User: How can an antibody grip a patch of integrase where greasy strand side chains sit beside charged ones and a loop offering a histidine and bare glycine backbone?

Target: MQPLPEVGDLVRDTATGRVGFYVRSVSGRFLIRAVHGGAEWEAEPVDVQPATPLHELRARTAEINARSRRGLGG

Starting antibody Fv: VH: QVQLVQSGAEVKKPGSSVKVSCKASGYTFAYYQIHWVRQAPGQGLEWMGEILAILDLTDYNQRFKGRVTITADESTSTAYMELSSLRSEDTAVYYCARPLQPVNVYFAIWGQGTLVTVSS VL: DIVMTQTPLSLSVTPGQPASISCRSSQSLLILSGSQDLHWYLQKPGQSPQLLIYEASNRASGVPDRFSGSGSGTDFTLKISRVEAEDVGVYYCMQHFESPATFGQGTKLEIK

Here is the predicted structure of the unmutated complex.
């Protein structure tokens, strides 16, 4: 019962030790974007975990608040 | 409302250092990168580097050859850019900026800019 | 570093007429997800830069539909279908495909 990451979630690819932002799922793999710049890589879902487990709930709350202030038109 | 408010203008002598602040409000500071971009008078935009505060991850434009240091203080929601060994060529307006979402690589929200004048 | 080349560097336009600005990168800006890592900013006189177009063709919030972006790979274009007085400023393309992020030299748009 593991929920999929949401777009923009900060994740760690344990196979490589790399941290990045979750973009989407493609053909059973996760597409992850580097923290710095636009470089992307694919990771196995089993290897992907939250980069900051304690902050995961706070990150989702902050993201919701940020989208509300954006006004949905942007 | 998401805002980036920068510290005031500075006048510096060659060889000294300057530290510009960028105070964020209206969002969870630690989860969004802060980028630094400068603009010399009459010239274009130059990216200096970035920080993601929650992981203390930085990336720098190597043309500054280690003269730039970018830091963040989560407790005050403030990013800092320090430029050392100042030269007259470092006279510029310094901007902080952040993406719209953490996954974005473009700069949607900009601070007001900080003029740094380096006079010999 | 990826070099961004804008043409023209200066543009003088009669109000109501179209304008077109070209940006060419020294390498492809296509990322794995299929997006183009090419973005356009407008800096009006005395102001901070503002995002105009992101990922080659998407208008930022509040940007009028007379602005459009197109292109792929290494060749990109910003078009203004009918220039207005408020469009005066300097237009920059930017890539953040890889570090360091780099900008074109800018295109100054003036009204004649």
């Amino acid at each position: 019962m593991q929920p999929l990451p949401e777009v923009g979630d900060l994740v760690r690819d344990t196979a490589t030790g790399r941290v990045g932002f979750y973009v989407r799922s493609v053909s059973g793999r996760f597409l992850i974007r580097a923290v710095h710049g636009g470089a992307e890589w694919e990771a196995e879902p089993v290897d992907v975990q939250p980069a900051t487990p304690l902050h995961e709930l706070r990150a989702r709350t902050a993201e919701i608040n940020a989208r509300s202030r954006r006004g949905l038109g942007g | 409302q998401v805002q980036l408010v920068q510290s005031g203008a500075e006048v510096k002598k060659p060889g000294s250092s300057v530290k510009v602040s960028c105070k964020a409000s209206g969002y969870t500071f630690a989860y969004y990168q802060i980028h630094w971009v400068r603009q010399a008078p009459g010239q274009g935009l130059e990216w200096m580097g970035e920080i993601l505060a929650i992981l203390d991850l930085t990336d720098y434009n190597q043309r500054f050859k280690g003269r730039v240091t970018i830091t963040a203080d989560e407790s005050t929601s403030t990013a800092y850019m320090e430029l050392s060994s100042l030269r007259s060529e470092d006279t510029a307006v310094y901007y902080c900026a952040r993406p719209l979402q953490p996954v974005n690589v473009y700069f949607a929200i900009w601070g007001q800019g900080t003029l740094v004048t380096v006079s010999s | 570093d990826i070099v961004m080349t804008q043409t023209p560097l200066s543009l003088s336009v009669t109000p109501g007429q179209p304008a077109s600005i070209s940006c060419r990168s020294s390498q492809s800006l296509l990322i794995l997800s299929g997006s183009q890592d090419l973005h356009w900013y407008l800096q009006k006189p005395g102001q901070s830069p503002q995002l105009l177009i992101y990922e080659a063709s998407n208008r930022a919030s509040g940007v009028p539909d007379r602005f459009s972006g197109s292109g792929s790979g290494t060749d990109f274009t910003l078009k203004i279908s009918r220039v207005e007085a408020e469009d005066v400023g300097v237009y920059y393309c930017m890539q953040h495909f890889e570090s360091p992020a780099t900008f074109g030299q800018g295109t100054k748009l003036e009204i004649k």

Expert: It has to cover the nonpolar surface while giving polar groups partners to replace water. At the start, heavy-chain residues cover target Leu10, Phe21 and Val35 and surround target His36, while light-chain residues reach target Gly38 and Glu40. Numbering is sequential along each chain. All structures and outcomes here are computed predictions, untested by experiment.

User: What does light-chain Leu32→Ile do in the first trial?

Expert: The ranking is essentially unchanged, so leucine stays. Both isomers rest against target Leu31 and Glu40, suggesting that either branching pattern fits.

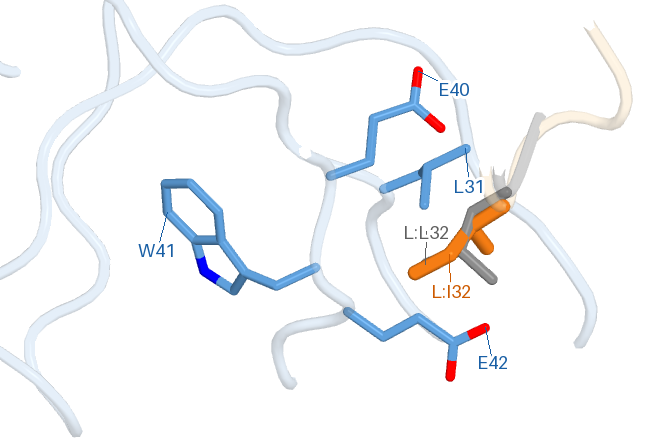
Light-chain Leu32→Ile, with the old side chain gray, the new one orange, and target Leu31, Glu40, Trp41 and Glu42 blue. Only one of the repeated predictions is pictured each time, with dashes for its possible hydrogen bonds; the text follows the consensus of the predictions, so the two can differ.

User: And heavy-chain Gly26→Ser?

Expert: The predicted effect is neutral, and glycine remains. This CDR-H1 position makes no lasting contact with the target, with or without the hydroxyl side chain.

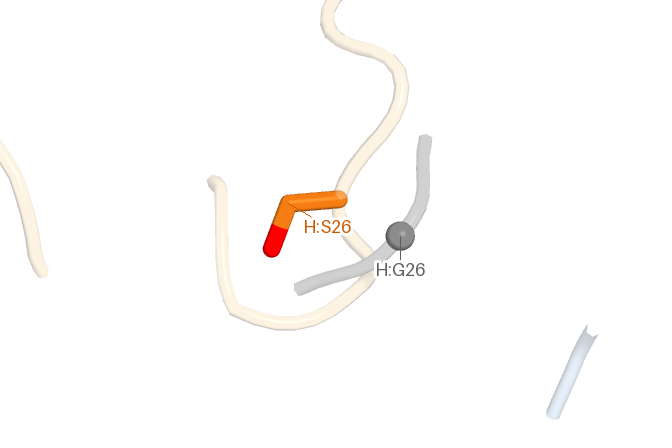
Heavy-chain Gly26→Ser, with no target residue near enough to draw.

User: What about heavy-chain Tyr32→Phe together with Gln33→Asn?

Expert: The pair is computed to be favorable and gives the current lead. Neither aromatic residue at position 32 steadily touches the target. The shorter Asn33 keeps glutamine's hydrogen bond to the backbone of target Val35, gives up contact with target Phe21 and gains a bond to target His36, while heavy-chain Glu50 loses its own bond to that histidine. The shorter amide may suit this loop better, but the trial cannot separate the two substitutions.

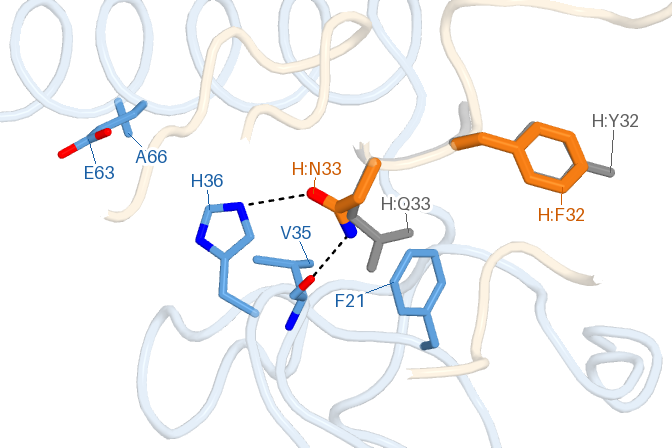
Heavy-chain Tyr32→Phe and Gln33→Asn, with target residues including Phe21, Val35 and His36.

User: How does heavy-chain Glu50→Leu fare?

Expert: It ranks lower and is dropped. Glutamate lies against target His36, whereas the leucine variant binds in a different modelled orientation, with Leu50 only grazing target Leu57. A polar side chain here may help position the antibody even without a direct hydrogen bond.

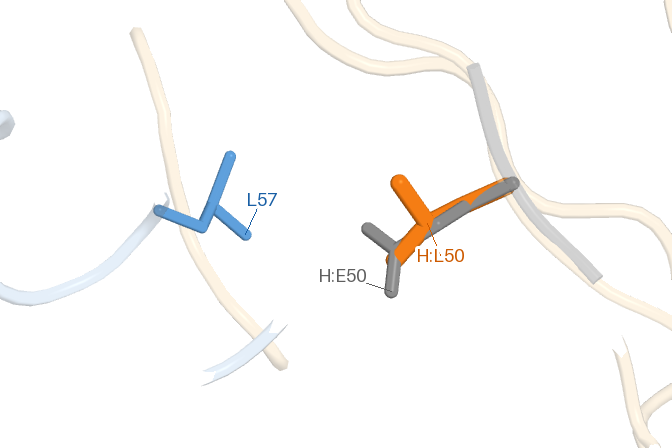
Heavy-chain Glu50→Leu near target Leu57, with the old binder overlaid on the new pose.

User: What happens with heavy-chain Leu57→Ser?

Expert: The predicted effect is positive, and serine joins the current lead. This CDR-H2 position already bonds to target His36 through its backbone. Serine adds a side-chain hydrogen bond, and heavy-chain Glu50 regains its bond to the histidine. A small hydroxyl plausibly complements this polar site better than a hydrocarbon.

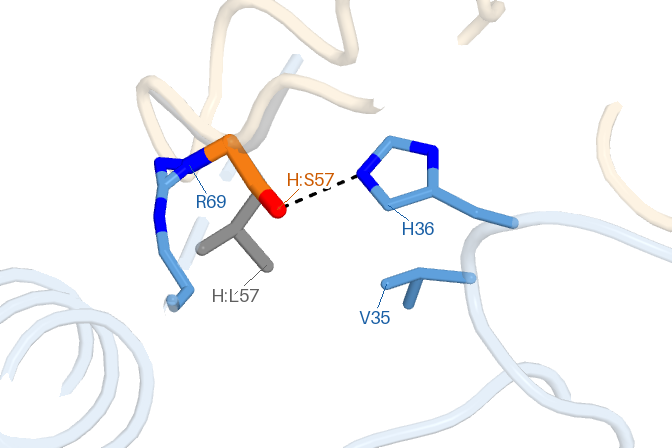
Heavy-chain Leu57→Ser with target Val35, His36 and Arg69, the old binder overlaid on the new pose.

User: Does heavy-chain Asn104→Asp change anything?

Expert: It ranks about level, so asparagine stays. The antibody shifts, but either CDR-H3 residue only brushes target Arg33, and the added negative charge forms no steady salt bridge.

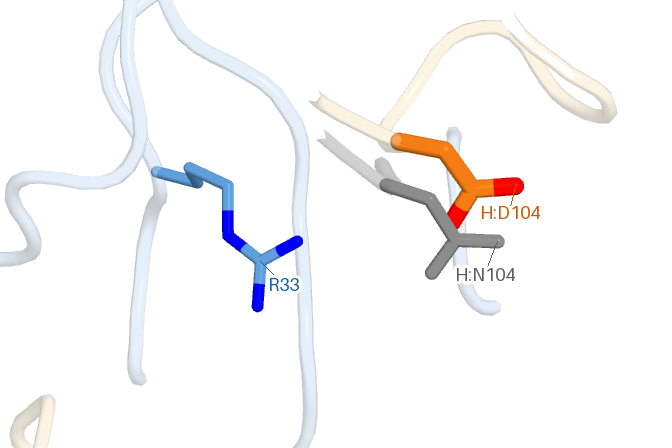
Heavy-chain Asn104→Asp beside target Arg33.

User: And heavy-chain Ser57→Asp combined with Pro102→Met?

Expert: That combination is computed to be unfavorable, and neither is kept. Aspartate preserves serine's hydrogen bonds to target His36 and also presses against it, while methionine meets target Phe21 as proline does. The antibody moves somewhat, but these contacts do not explain the decline, and either substitution could be responsible.

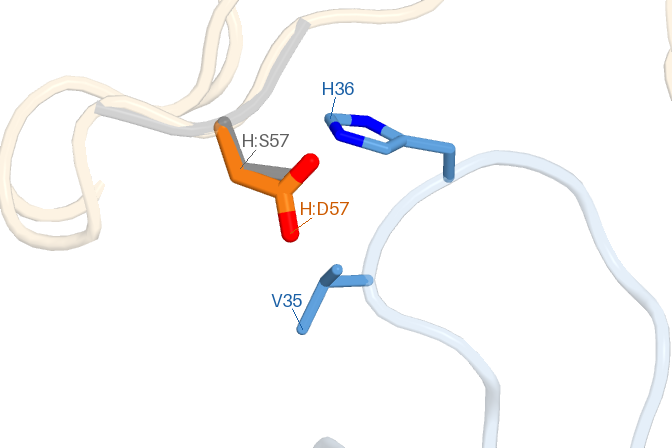
Heavy-chain Ser57→Asp with target Val35 and His36, the old binder overlaid on the new pose.

User: What does heavy-chain Tyr31→Asp do?

Expert: Its computed effect is negligible, leaving tyrosine in place. In the current lead the ring only skims target Phe21. Aspartate finds no steady partner as the antibody shifts, so little seems to be lost or gained.

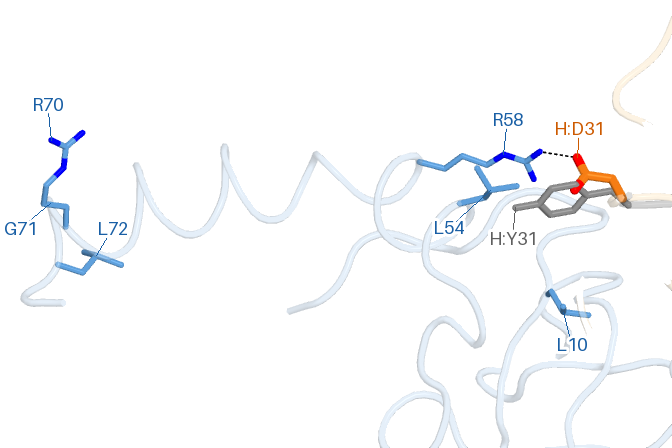
Heavy-chain Tyr31→Asp, with target residues including Leu10, Leu54, Arg58 and Arg70.

User: How about heavy-chain Ser57→Ala?

Expert: The predicted effect is negative, so serine stays. Alanine keeps the backbone hydrogen bond to target His36 but cannot make the side-chain one. Since both leucine and alanine trail serine, the hydroxyl probably matters more than small size alone.

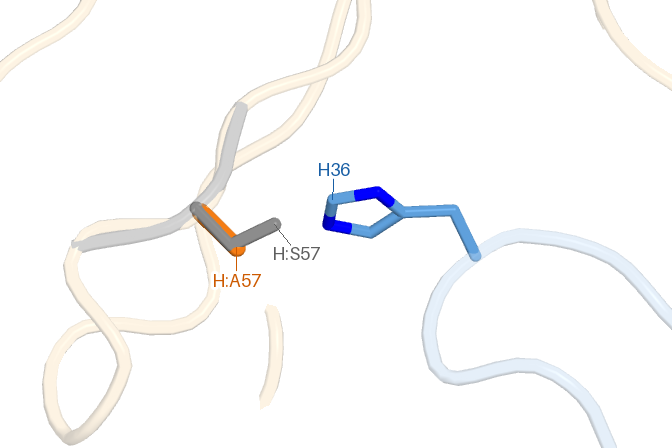
Heavy-chain Ser57→Ala beside target His36, the old binder overlaid on the new pose.

User: What does heavy-chain Glu50→Leu do now that Ser57 is present?

Expert: It ranks far lower and is set aside. Leucine still touches target His36 but cannot hydrogen-bond to it. The antibody shifts, and heavy-chain Asn33 and the backbone of heavy-chain Ser57 also lose their bonds to that histidine. A new bond from light-chain His96 to the target His36 backbone apparently fails to compensate.

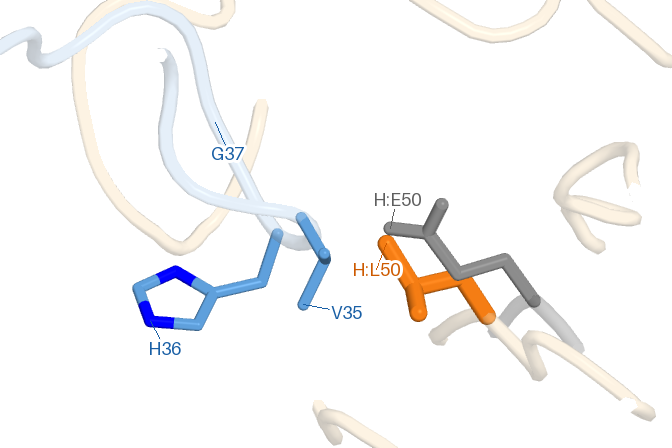
Heavy-chain Glu50→Leu with target Val35, His36 and Gly37.

User: And heavy-chain Thr28→Ser?

Expert: The ranking hardly moves, and threonine is retained. Neither residue holds a contact with the target, so the missing methyl group appears unimportant.

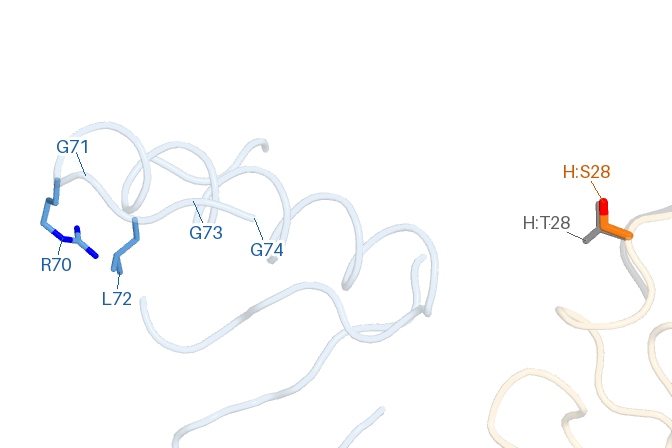
Heavy-chain Thr28→Ser with target residues Arg70 through Gly74.

User: What comes of heavy-chain Val105→Leu?

Expert: This variant ranks higher and becomes the current lead. Valine touches only target Gly37, while the longer leucine also reaches target Arg33 and Gly38. Light-chain Ser33 gains a hydrogen bond to target Arg33, although light-chain Leu32 loses contact with target Trp41. Glycines leave the backbone accessible, and leucine's extra reach probably covers that surface and the neighboring arginine more fully.

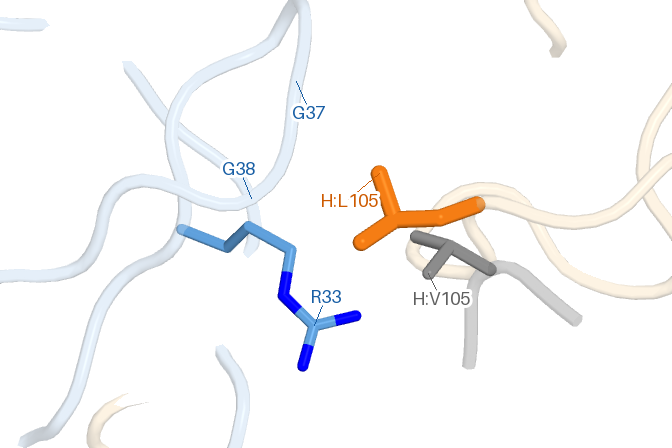
Heavy-chain Val105→Leu with target Arg33, Gly37 and Gly38.

User: With Leu105 in place, how does heavy-chain Glu50→Leu compare?

Expert: It is computed to be strongly unfavorable, and glutamate stays. Contact with target His36 survives, but the hydrogen bonds to it from heavy-chain position 50, Asn33 and the Ser57 backbone disappear. Light-chain Ser33 also loses its bond to target Arg33. Glutamate seems to support a network extending beyond its own contact.

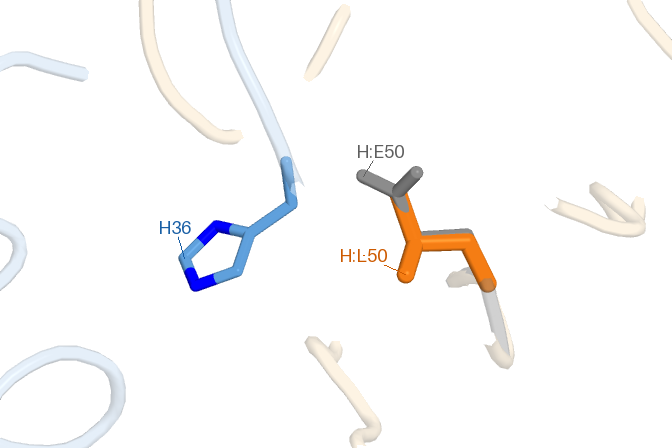
Heavy-chain Glu50→Leu beside target His36, the old binder overlaid on the new pose.

User: What about heavy-chain Leu52→Tyr?

Expert: The predicted effect is sharply negative, so leucine remains. Tyrosine keeps leucine's contacts with target Phe21 and Val35 and adds target Leu10. However, heavy-chain Asn33 loses its bond to target His36, and light-chain Ser33 its bond to target Arg33. The bulky ring may disturb the fit those bonds need, at a cost that extra nonpolar contact cannot repay.

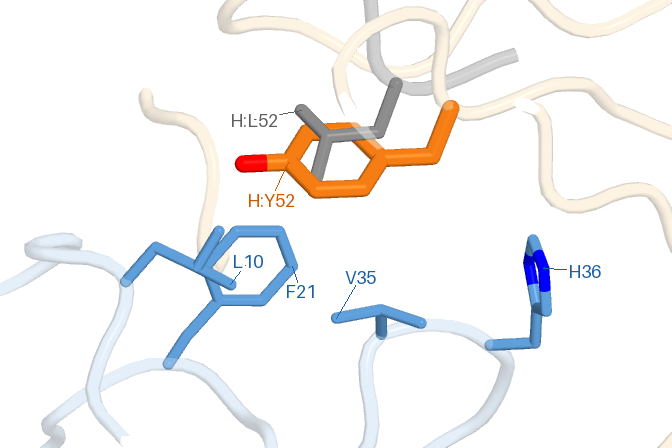
Heavy-chain Leu52→Tyr with target Leu10, Phe21, Val35 and His36.

User: And heavy-chain Glu50→His?

Expert: Histidine ranks lower and is not adopted. Like glutamate, it touches and hydrogen-bonds to target His36, yet heavy-chain Asn33 and the Ser57 backbone lose their bonds to that residue. A direct hydrogen bond therefore seems insufficient, and glutamate's shape or charge may be what accommodates the neighbors.

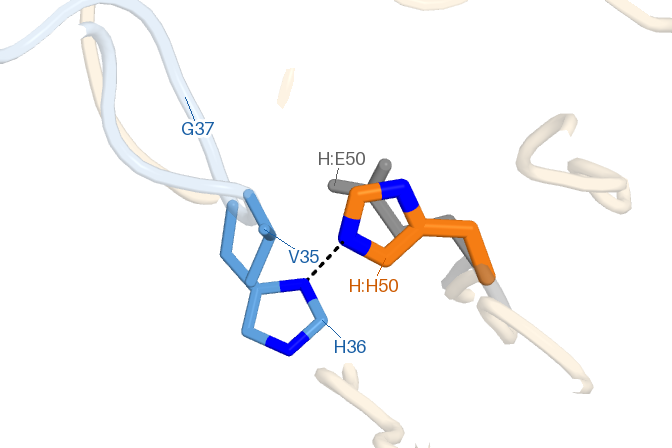
Heavy-chain Glu50→His with target Val35, His36 and Gly37.

User: What does heavy-chain Tyr31→Ser do?

Expert: It is computed to be about neutral, and tyrosine stays. The ring now lies against target Glu56, whereas serine makes only glancing contact with target Phe21. Together with the aspartate trial, this suggests that the ring contributes little.

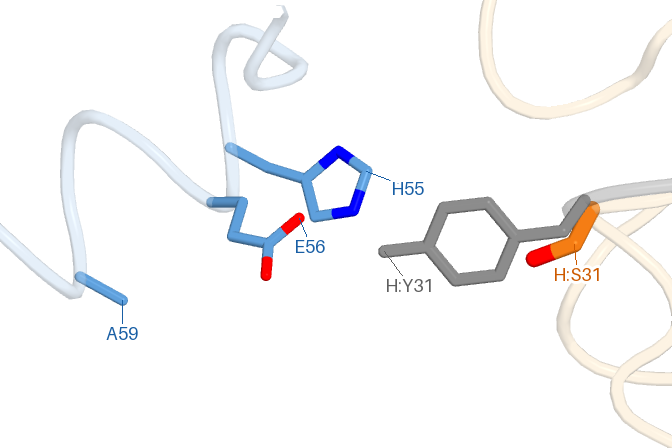
Heavy-chain Tyr31→Ser with target His55, Glu56 and Ala59.

User: Which design is best overall?

Expert: The one carrying heavy-chain Tyr32→Phe, Gln33→Asn, Leu57→Ser and Val105→Leu. It ranks far higher than the start, and its interface is predicted with confidence.

Its sequence: VH: QVQLVQSGAEVKKPGSSVKVSCKASGYTFAYFNIHWVRQAPGQGLEWMGEILAILDSTDYNQRFKGRVTITADESTSTAYMELSSLRSEDTAVYYCARPLQPVNLYFAIWGQGTLVTVSS VL: DIVMTQTPLSLSVTPGQPASISCRSSQSLLILSGSQDLHWYLQKPGQSPQLLIYEASNRASGVPDRFSGSGSGTDFTLKISRVEAEDVGVYYCMQHFESPATFGQGTKLEIK

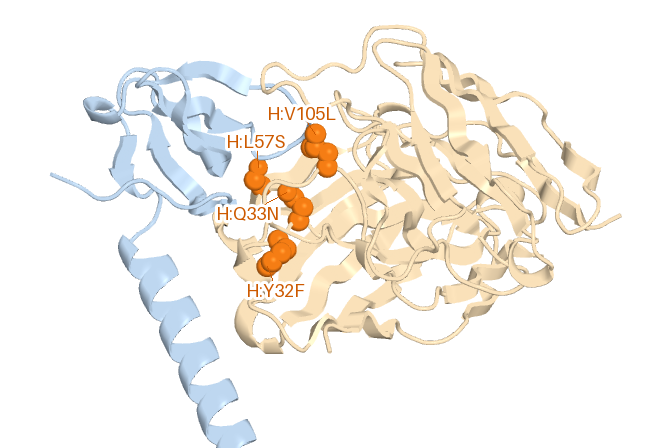
The whole final complex, with the target pale blue, the binder pale orange and the side chains that differ from the start as orange spheres.

User: So what does this target want from a binder?

Expert: The predictions favor a polar cradle for target His36: glutamate at heavy-chain position 50, a small hydroxyl at 57 and a short amide at 33, though Asn33 is assessed only alongside Phe32. Beside it they favor medium-sized aliphatic side chains, with heavy-chain Leu52 on target Phe21 and Val35, and heavy-chain Leu105 across target Arg33, Gly37 and Gly38.

In the modelled interface, heavy-chain Pro102 and Val103 also cover target Phe21, light-chain Ser33 bonds to target Arg24, Arg33 and Glu40, and light-chain His96 and Phe97 pair backbone to backbone with target Gly38. No trial isolates their preferences.

Heavy-chain positions 26, 28, 31 and 104 and light-chain position 32 tolerate the substitutions tried. On the heavy chain, the predictions disfavor leucine or histidine at 50, tyrosine at 52, alanine at 57, and Asp57 paired with Met102. More broadly, they favor added nonpolar contact where it leaves the hydrogen bonds around target His36 intact.